Side-chain preferences of a nanobody directed at a STAS domain

A methionine in a surface loop marks this site on a STAS domain-containing protein from Euryarchaeota. Aliphatic and aromatic side chains of the starting nanobody gather around it, while neighbouring helices and an acidic tail supply further contacts. All structures and binding outcomes described here are computed, and none has been measured.

Target sequence: MDVEVREQDGAAIVTVEGRIDAASAEGLDEALTGVIGRGTKKVLINLEKAVYMSSSGLRVLLAKFKGLKREEGEMALCAPNADVYKVFTLAGVHEVFPIYMSMDEVFVETSPGRGRTIRFDEAD

Starting nanobody: QLQLVESGGGLVQAGGSLRLSCTASGSANVMGWFRQGPGKEREFVAVISWKGDTTYYVDSVKGRFTISRDNAKNTLYLQMNSLKSEDTAVYYCAASKLFNLRLGYWGKGTRVTVSS

Folding the sequences together gives this model.
Amino acid sequence: MDVEVREQDGAAIVTVEGRIDAASAEGLDEALTGVIGRGTKKVLINLEKAVYMSSSGLRVLLAKFKGLKREEGEMALCAPNADVYKVFTLAGVHEVFPIYMSMDEVFVETSPGRGRTIRFDEAD
Amino acid sequence: QLQLVESGGGLVQAGGSLRLSCTASGSANVMGWFRQGPGKEREFVAVISWKGDTTYYVDSVKGRFTISRDNAKNTLYLQMNSLKSEDTAVYYCAASKLFNLRLGYWGKGTRVTVSS
């Protein structure tokens, strides 16, 4: 499992590649702790390169989500594959997180031909 | 608020086909189909984006089922081919008004029974 972090407009885009299983969940936890510890309160988890998600990985994501919410922060997920999405539906995660089908659907264009923001605060 | 009404369920022989429809009372964004078989938990079947260009399918239906939508009619479809007895379930339409996969609106379901 590999993790890449990119900062954009006050948000961290955390791209995860490979398998998030019991062996690698601690690495995900450490990466997110580091991002949040630098003061970043808005975190997007990009799952487009993730091939597998375990219950250990889900618990890490849920713990960080709860921590961010307590500090008025936000977390969203994007681009899970169908197998990972199935795991989310079985665990009820799809009712907790904002989850987007693609990176293109995550962004709202804020000005003509420039600048985009991430849809963290989507409400019904 | 947003109401979803499924139709097209019925009794069909194994190997047969059915087409399910779901009409929404207003605009929906992400939409999908879930199903609940006898004695089972509700499971994801297929999900489709607003534009229709991104689809997810559970492995057991891939290649046999096709999800599609007609946004002018606020209608979602599920074409089910090569039906098997394990496809027997109540099929539910689900939707979000938002761009995300939090499907907060659900229909009452339509029953599909596949006989041997």
């Amino acid at each position: 499992m590999d993790v890449e972090v990119r900062e954009q407009d006050g948000a961290a885009i955390v791209t995860v590649e490979g398998r998030i299983d019991a062996a690698s969940a601690e690495g995900l936890d450490e990466a997110l702790t580091g991002v949040i510890g630098r003061g970043t309160k808005k975190v997007l988890i990009n799952l487009e390169k993730a091939v597998y998600m375990s219950s250990s990985g889900l618990r890490v994501l849920l713990a960080k989500f709860k921590g961010l919410k307590r500090e008025e922060g936000e977390m969203a997920l994007c681009a899970p594959n169908a197998d990972v999405y199935k795991v989310f539906t079985l665990a009820g995660v799809h009712e907790v997180f904002p989850i987007y089908m693609s990176m293109d659907e995550v962004f709202v264009e804020t000005s003509p031909g420039r600048g985009r923001t991430i849809r963290f605060d989507e409400a019904d | 608020q947003l109401q979803l009404v499924e139709s097209g369920g019925g009794l069909v022989q194994a190997g047969g086909s059915l087409r399910l429809s779901c009409t929404a009372s207003g605009s929906a964004n992400v939409m999908g189909w879930f199903r609940q078989g006898p004695g089972k938990e509700r499971e994801f079947v297929a999900v489709i984006s607003w534009k229709g260009d991104t689809t997810y399918y559970v492995d057991s239906v891939k290649g046999r089922f096709t999800i599609s939508r007609d946004n002018a009619k606020n209608t979602l479809y599920l074409q089910m081919n090569s039906l098997k007895s394990e496809d027997t379930a109540v099929y539910y339409c689900a939707a979000s008004k938002l761009f995300n996969l939090r499907l907060g609106y659900w229909g009452k379901g339509t029953r599909v029974t596949v006989s041997s």

Residues are numbered sequentially along each chain, without an antibody numbering scheme, and CDR1 to CDR3 are the nanobody's variable loops. Every swap is made in the binder, and each mutant is compared with the working design, the best ranked up to that point.

(1) Leu101His changes a CDR3 residue that lies against the target's Tyr85, Ile99 and Met101 and pairs with the backbone of Ile99. In silico, the swap should raise affinity, and it enters the working design. Histidine keeps the backbone pairing, rests against target Pro98, Ile99 and Tyr100, and hydrogen-bonds to Asp121 through both side chain and backbone. Elsewhere, binder Phe34 reaches target His94, and binder Phe99 and Asn100 gain hydrogen bonds to the tail, while Leu98 loses its hold there. A polar ring probably helps by engaging the acidic tail as leucine cannot.

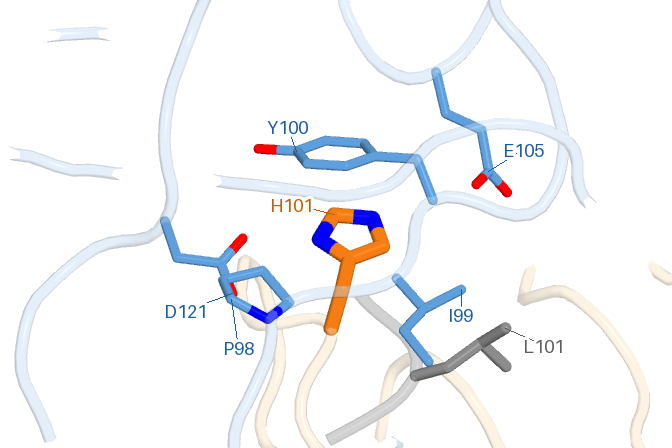
Leu101His, with the old binder laid onto the new pose, shows the old side chain in gray, the new in orange, and target Pro98, Ile99, Tyr100 and Asp121 in blue. The close-ups each come from a single predicted structure, whose polar contacts are dashed; the text counts only contacts that most of the models share.

(2) Leu103Trp enlarges a CDR3 residue that leans on target His94 and shares a backbone hydrogen bond with it. Introducing tryptophan is predicted to lower binding sharply, so leucine stays. The mutant yields no reliable structure of the complex, but the indole may be too large to let the two backbones meet.

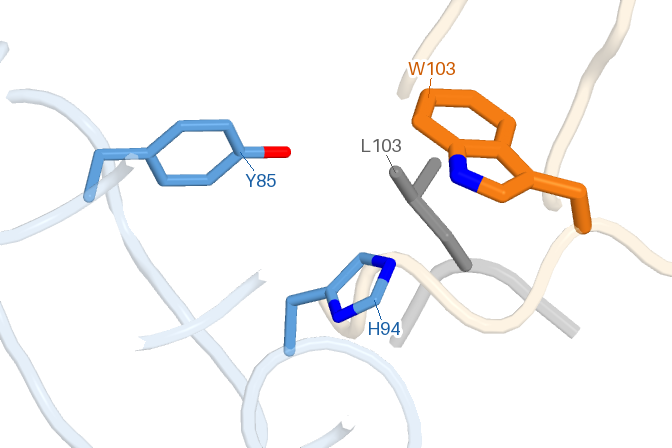
Leu103Trp is shown beside target Tyr85 and His94.

(3) Arg102Trp replaces the adjacent arginine, which lies along target Glu95, Val96 and Phe97 and forms a salt bridge with Asp124. With this swap, predicted affinity will probably decrease greatly, and the mutant is set aside. Its placement on the target is uncertain. Losing a positive charge between acidic residues is a plausible cause.

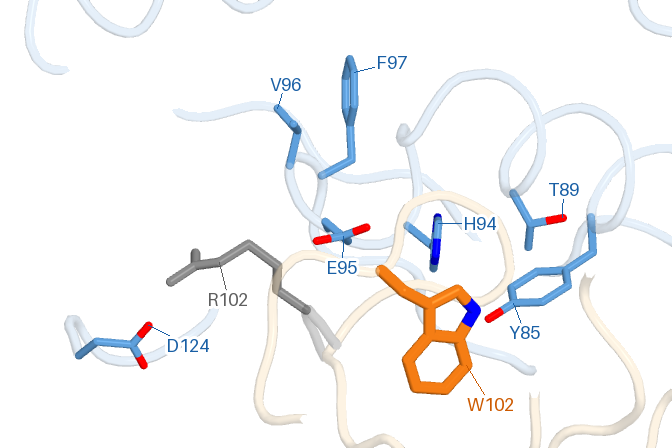
Arg102Trp is laid onto the earlier pose, near target Glu95, Val96, Phe97 and Asp124.

(4) Arg102Tyr puts a phenol in place of the same arginine, the partner of target Asp124. In silico, this should lower affinity substantially, and arginine is retained. No dependable binding mode emerges. Tyrosine can pack and donate a hydrogen bond, which suggests that those abilities do not replace arginine's charge and flexible reach.

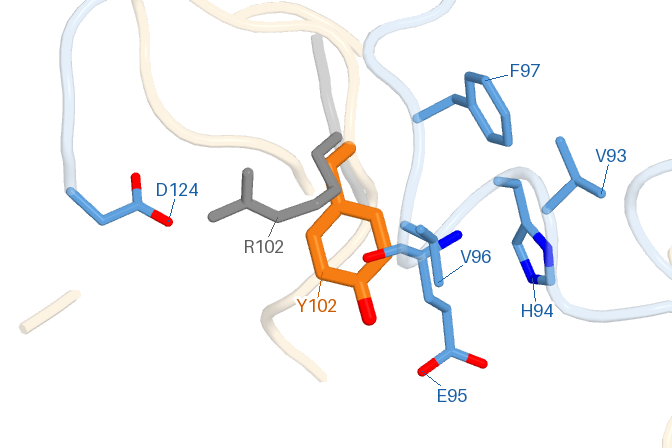
Arg102Tyr is laid onto the earlier pose, near target His94, Glu95, Val96 and Asp124.

(5) Ile48Trp alters a residue at the start of CDR2 that only grazes target Met101. Introducing it is expected to weaken binding severely, and it is not kept. The complex cannot be modelled with confidence, and so marginal a contact does not explain the loss. This position usually faces a nanobody's core, where tryptophan might distort the loop's support.

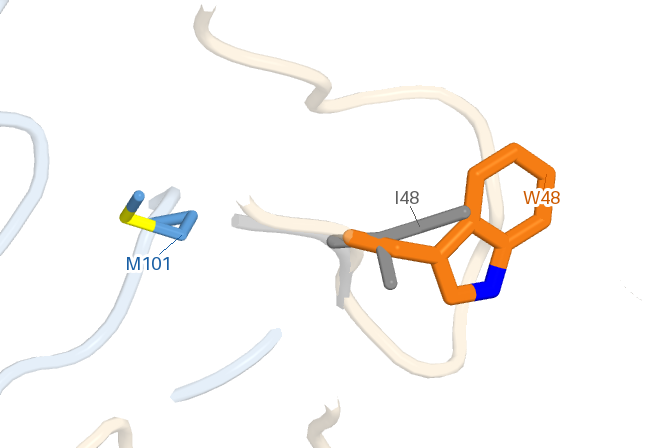
Ile48Trp is shown with target Met101.

(6) Tyr56Arg exchanges a ring at the far end of CDR2 that sits against target Pro80, Ala82, Tyr85 and Met101 and hydrogen-bonds to the backbones of Pro80 and Met101. In the event of this swap, computed affinity will probably fall steeply, so tyrosine remains. The mutant has no trustworthy pose. Arginine presumably cannot reproduce a rigid ring that covers nonpolar surface while holding a hydroxyl in place.

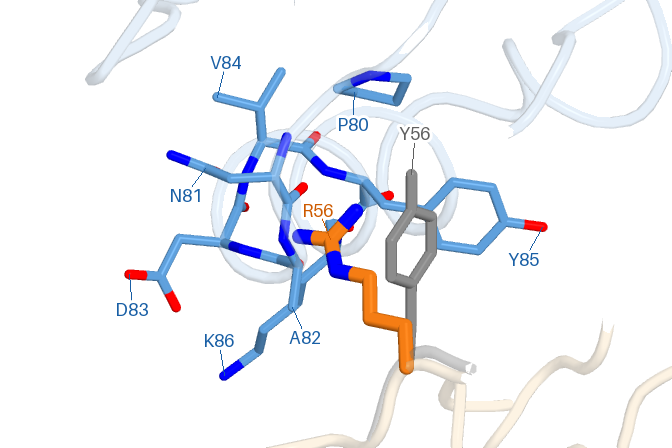
Tyr56Arg is laid onto the earlier pose, among target Pro80, Ala82, Tyr85 and Lys86.

(7) Thr54Trp and Asn100Lys come together. In CDR2, Thr54 touches target Met101; in CDR3, Asn100 touches target Asp121 and hydrogen-bonds to Asp124. In silico, the pair should lower affinity greatly, and neither is carried forward. No credible complex results, although lysine might seem suited to an acidic tail. Crowding at Met101 or disrupted tail bonding could be responsible, and the two cannot be separated.

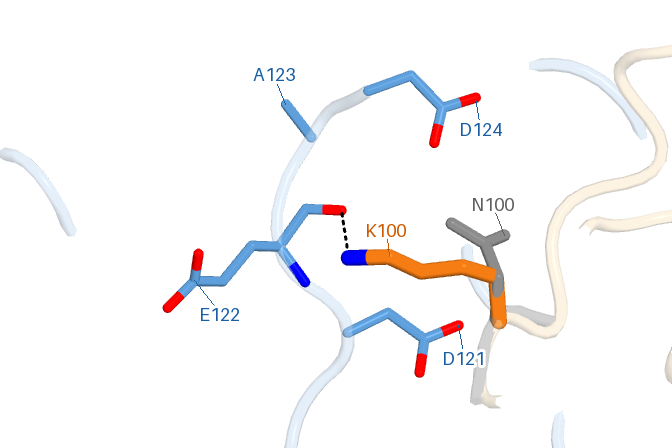
Asn100Lys is shown beside target Asp121, Glu122, Ala123 and Asp124.

(8) Phe99Asn removes an aromatic ring from a CDR3 residue that rests on target Glu122 and pairs with its backbone. Introducing asparagine is predicted to raise binding, and the mutant becomes the working design. The new residue merely brushes target Arg119, Asp121 and Glu122, while binder Arg102 gains contact with target Pro98. These contacts do not clearly account for the gain, though a small polar group may suit such charged surroundings better.

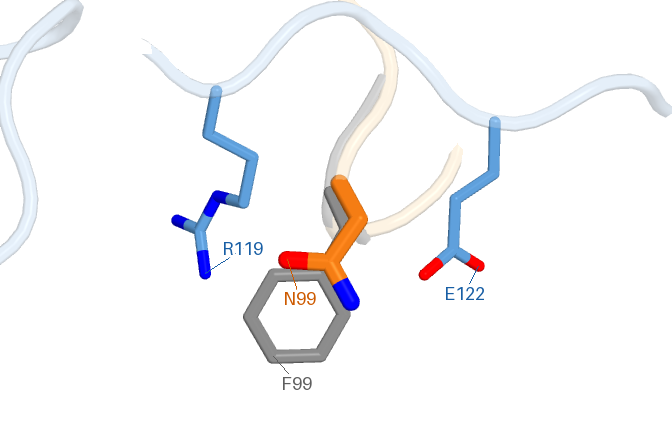
Phe99Asn is shown with target Arg119 and Glu122.

(9) Leu103Tyr places a phenol where leucine meets the target's His94 and bonds to its backbone. With this swap, modelled affinity will probably decrease markedly, and the working design is unchanged. The binder finds no convincing position on the target. As with tryptophan, an aromatic side chain may fit poorly beside the paired backbones.

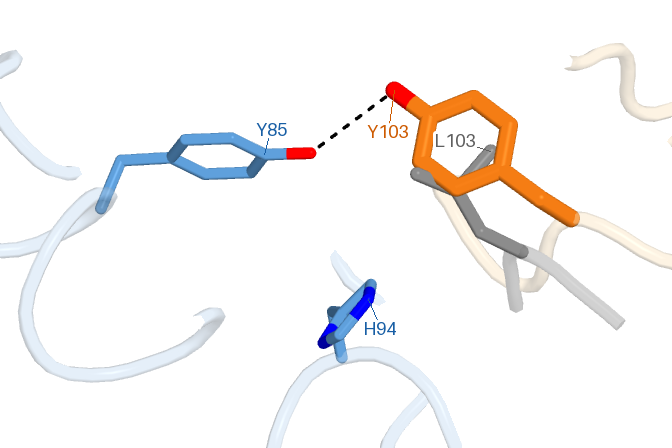
Leu103Tyr is shown beside target Tyr85 and His94.

(10) Asn100Pro replaces the asparagine that contacts target Asp121 and hydrogen-bonds to Asp124. In silico, it should lower affinity considerably, and it is dropped. Proline settles against target Pro98 and Tyr100 instead, and binder His101 loses both its contact with Pro98 and its backbone hydrogen bond to Asp121. Proline restricts the backbone and donates no hydrogen bond, so it probably loosens the loop's grip on the tail.

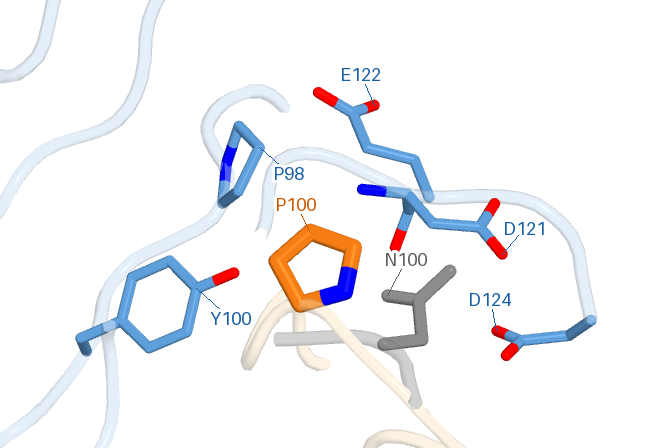
Asn100Pro is shown among target Pro98, Tyr100, Asp121 and Asp124.

(11) Arg102Leu and Leu103Asp alter neighbouring CDR3 residues. The arginine spans target Glu95 to Pro98 and pairs with Asp124, while the leucine holds His94. Introducing both is expected to reduce binding drastically, and both are discarded. There is no reliable complex to inspect. Removing a positive charge and adding a negative one probably suits this acidic surface badly, though neither swap can be blamed individually.

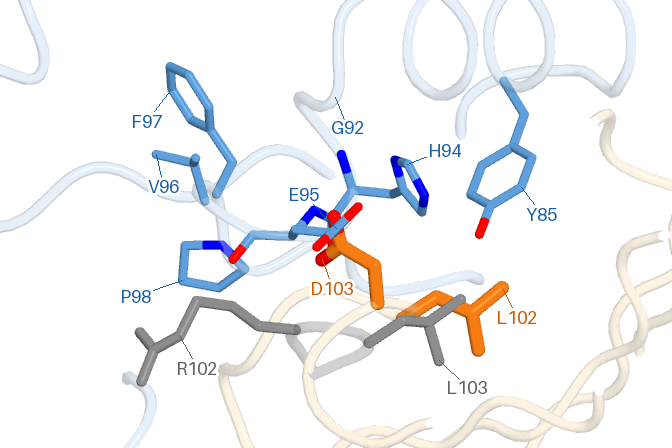
Arg102Leu and Leu103Asp are laid onto the earlier pose, along target His94 to Pro98.

(12) Val47Tyr enlarges a residue at the base of CDR2 that nestles against target Tyr85 and Met101. In the event of this swap, predicted affinity will probably drop a long way, so valine stays. The binding geometry is left unresolved. Valine appears to fill a confined space, in which a tyrosine ring could hold the proteins apart.

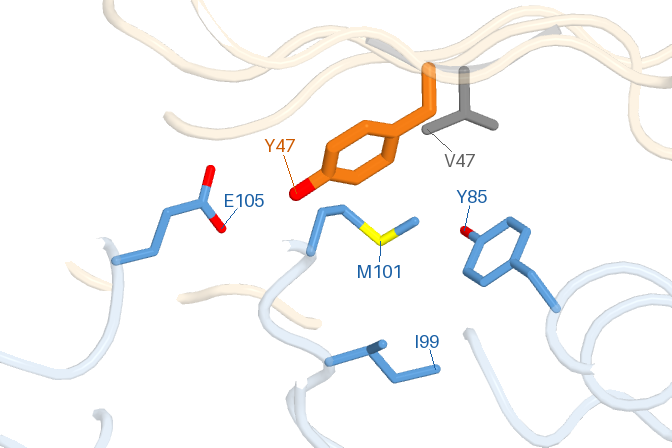
Val47Tyr is shown with target Tyr85, Ile99, Met101 and Glu105.

(13) Ser49Arg puts a long, charged side chain in place of a CDR2 serine that touches target Met101. In silico, this should lower affinity sharply, and it is not adopted. No well-defined complex is obtained. Although target Glu105 offers an opposite charge nearby, arginine may need more room than the position allows.

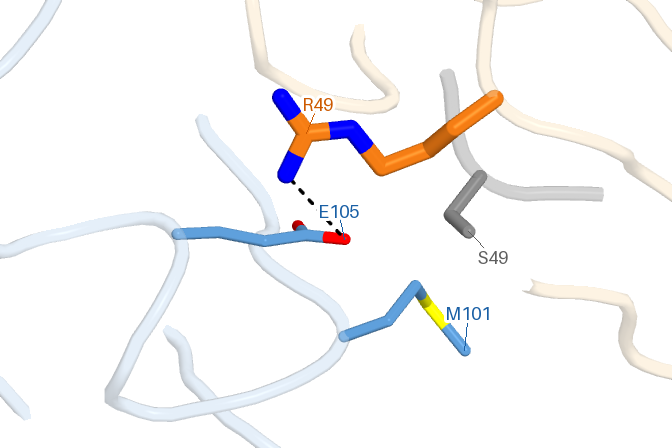
Ser49Arg is shown with target Met101 and Glu105.

(14) Val30Ala trims a CDR1 residue that also rests on target Met101. Introducing alanine is predicted to lower binding, though less severely than the preceding swap, and valine is kept. Alanine scarcely reaches the methionine, so the cost probably reflects lost nonpolar packing.

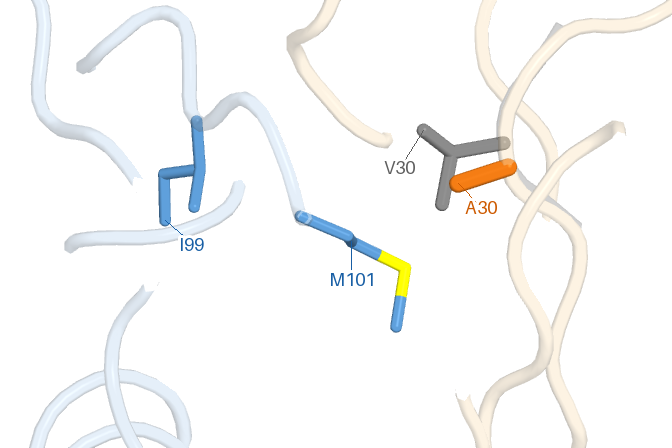
Val30Ala is shown with target Ile99 and Met101.

(15) Ser49Asn and Asn100Ser are made together, the first at a contact with target Met101 and the second at contacts with target Asp121 and Asp124. With both swaps, computed affinity will probably increase, and the pair joins the working design. Asn49 stays against Met101 and adds a hydrogen bond to target Glu105, while Ser100 hydrogen-bonds to Asp121 in place of Asp124. Each short polar side chain seems well matched to a carboxylate, but the gain cannot be assigned to either alone.

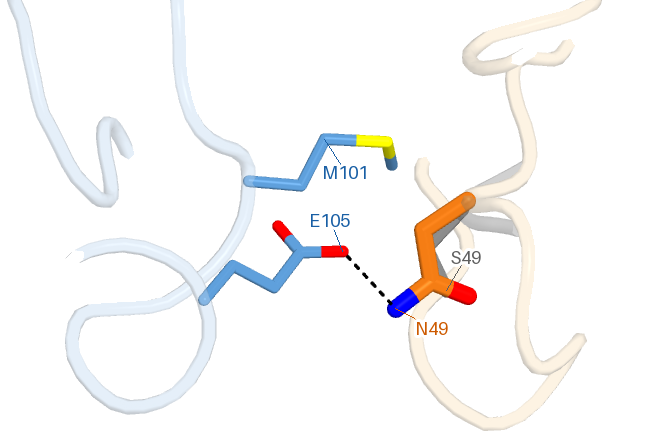
Ser49Asn is shown with target Met101 and Glu105.

(16) Leu103Tyr is now made in this updated design, where leucine still lies on target His94 and bonds to its backbone. In silico, the swap should lower affinity greatly, and leucine is retained. Tyrosine touches His94 and hydrogen-bonds to target Tyr85, but the backbone bond disappears. Binder Leu98 and Asn99 gain contacts, whereas Phe34, Asn49 and Tyr56 lose theirs with target His94, Met101 and Ala82, respectively. The larger ring seems to shift the binder at a cost that its new bond does not repay.

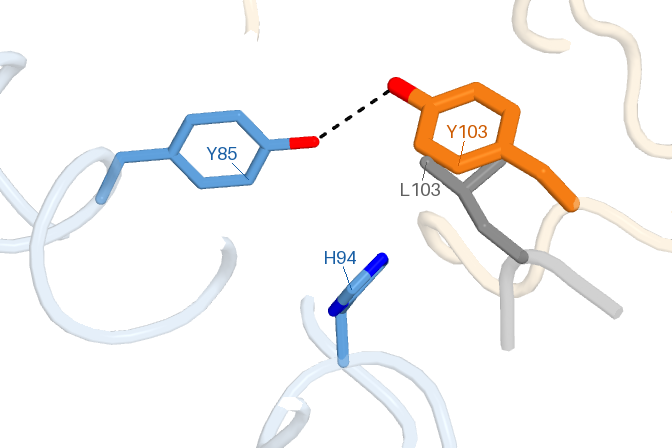
Leu103Tyr is drawn with target Tyr85 and His94.

(17) Arg102His shortens the residue that lies against target Glu95 and Val96, hydrogen-bonds to the Val96 backbone and forms the salt bridge with Asp124. Introducing histidine is expected to lower binding substantially, so arginine remains. Histidine contacts target Glu95, Val96 and Phe97 and hydrogen-bonds to Asp124, but the salt bridge and the bond to Val96 are gone, and binder Asn99 loses a hydrogen bond to target Glu122. Together with the other swaps here, this points to a need for charge and length.

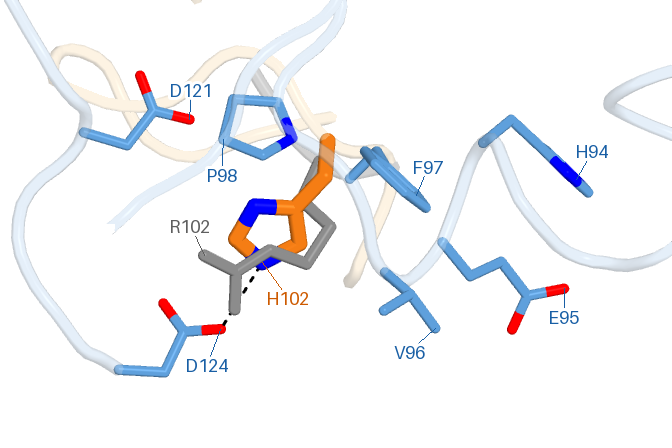
Arg102His is shown among target Glu95, Val96, Phe97 and Asp124.

The best design overall is mutant 15, which carries Ser49Asn, Phe99Asn, Asn100Ser and Leu101His. It ranks far above the starting nanobody in predicted binding, and its interface is modelled with confidence.

Final sequence: QLQLVESGGGLVQAGGSLRLSCTASGSANVMGWFRQGPGKEREFVAVINWKGDTTYYVDSVKGRFTISRDNAKNTLYLQMNSLKSEDTAVYYCAASKLNSHRLGYWGKGTRVTVSS

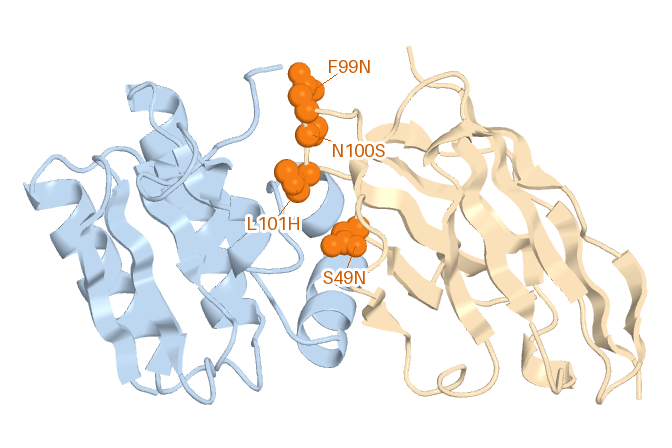
The whole final complex is shown with the target in pale blue, the binder in pale orange and the side chains that differ from the start as orange spheres.

The predictions favor a binder that fits closely around the target's Met101 and Tyr85. Binder Tyr56 supplies an aromatic ring and hydrogen bonds to the target backbone, Phe44 covers the adjacent helix, and compact Val30, Val47 and Thr54 border the methionine. At binder position 49, a modest polar side chain can reach target Glu105, although asparagine is assessed only alongside Ser100.

In CDR3, the predictions favor small polar residues at positions 99 and 100, facing the acidic tail, and histidine at 101 to bond with target Asp121. They also favor arginine at 102 for its salt bridge with target Asp124, and leucine at 103, with backbone pairing preserved to target Ile99 and His94. The binder changes to avoid are bulky side chains at 47, 48 and 49, trimming Val30, arginine at 56, proline at 100, loss of the charge at 102, and aromatic rings at 103.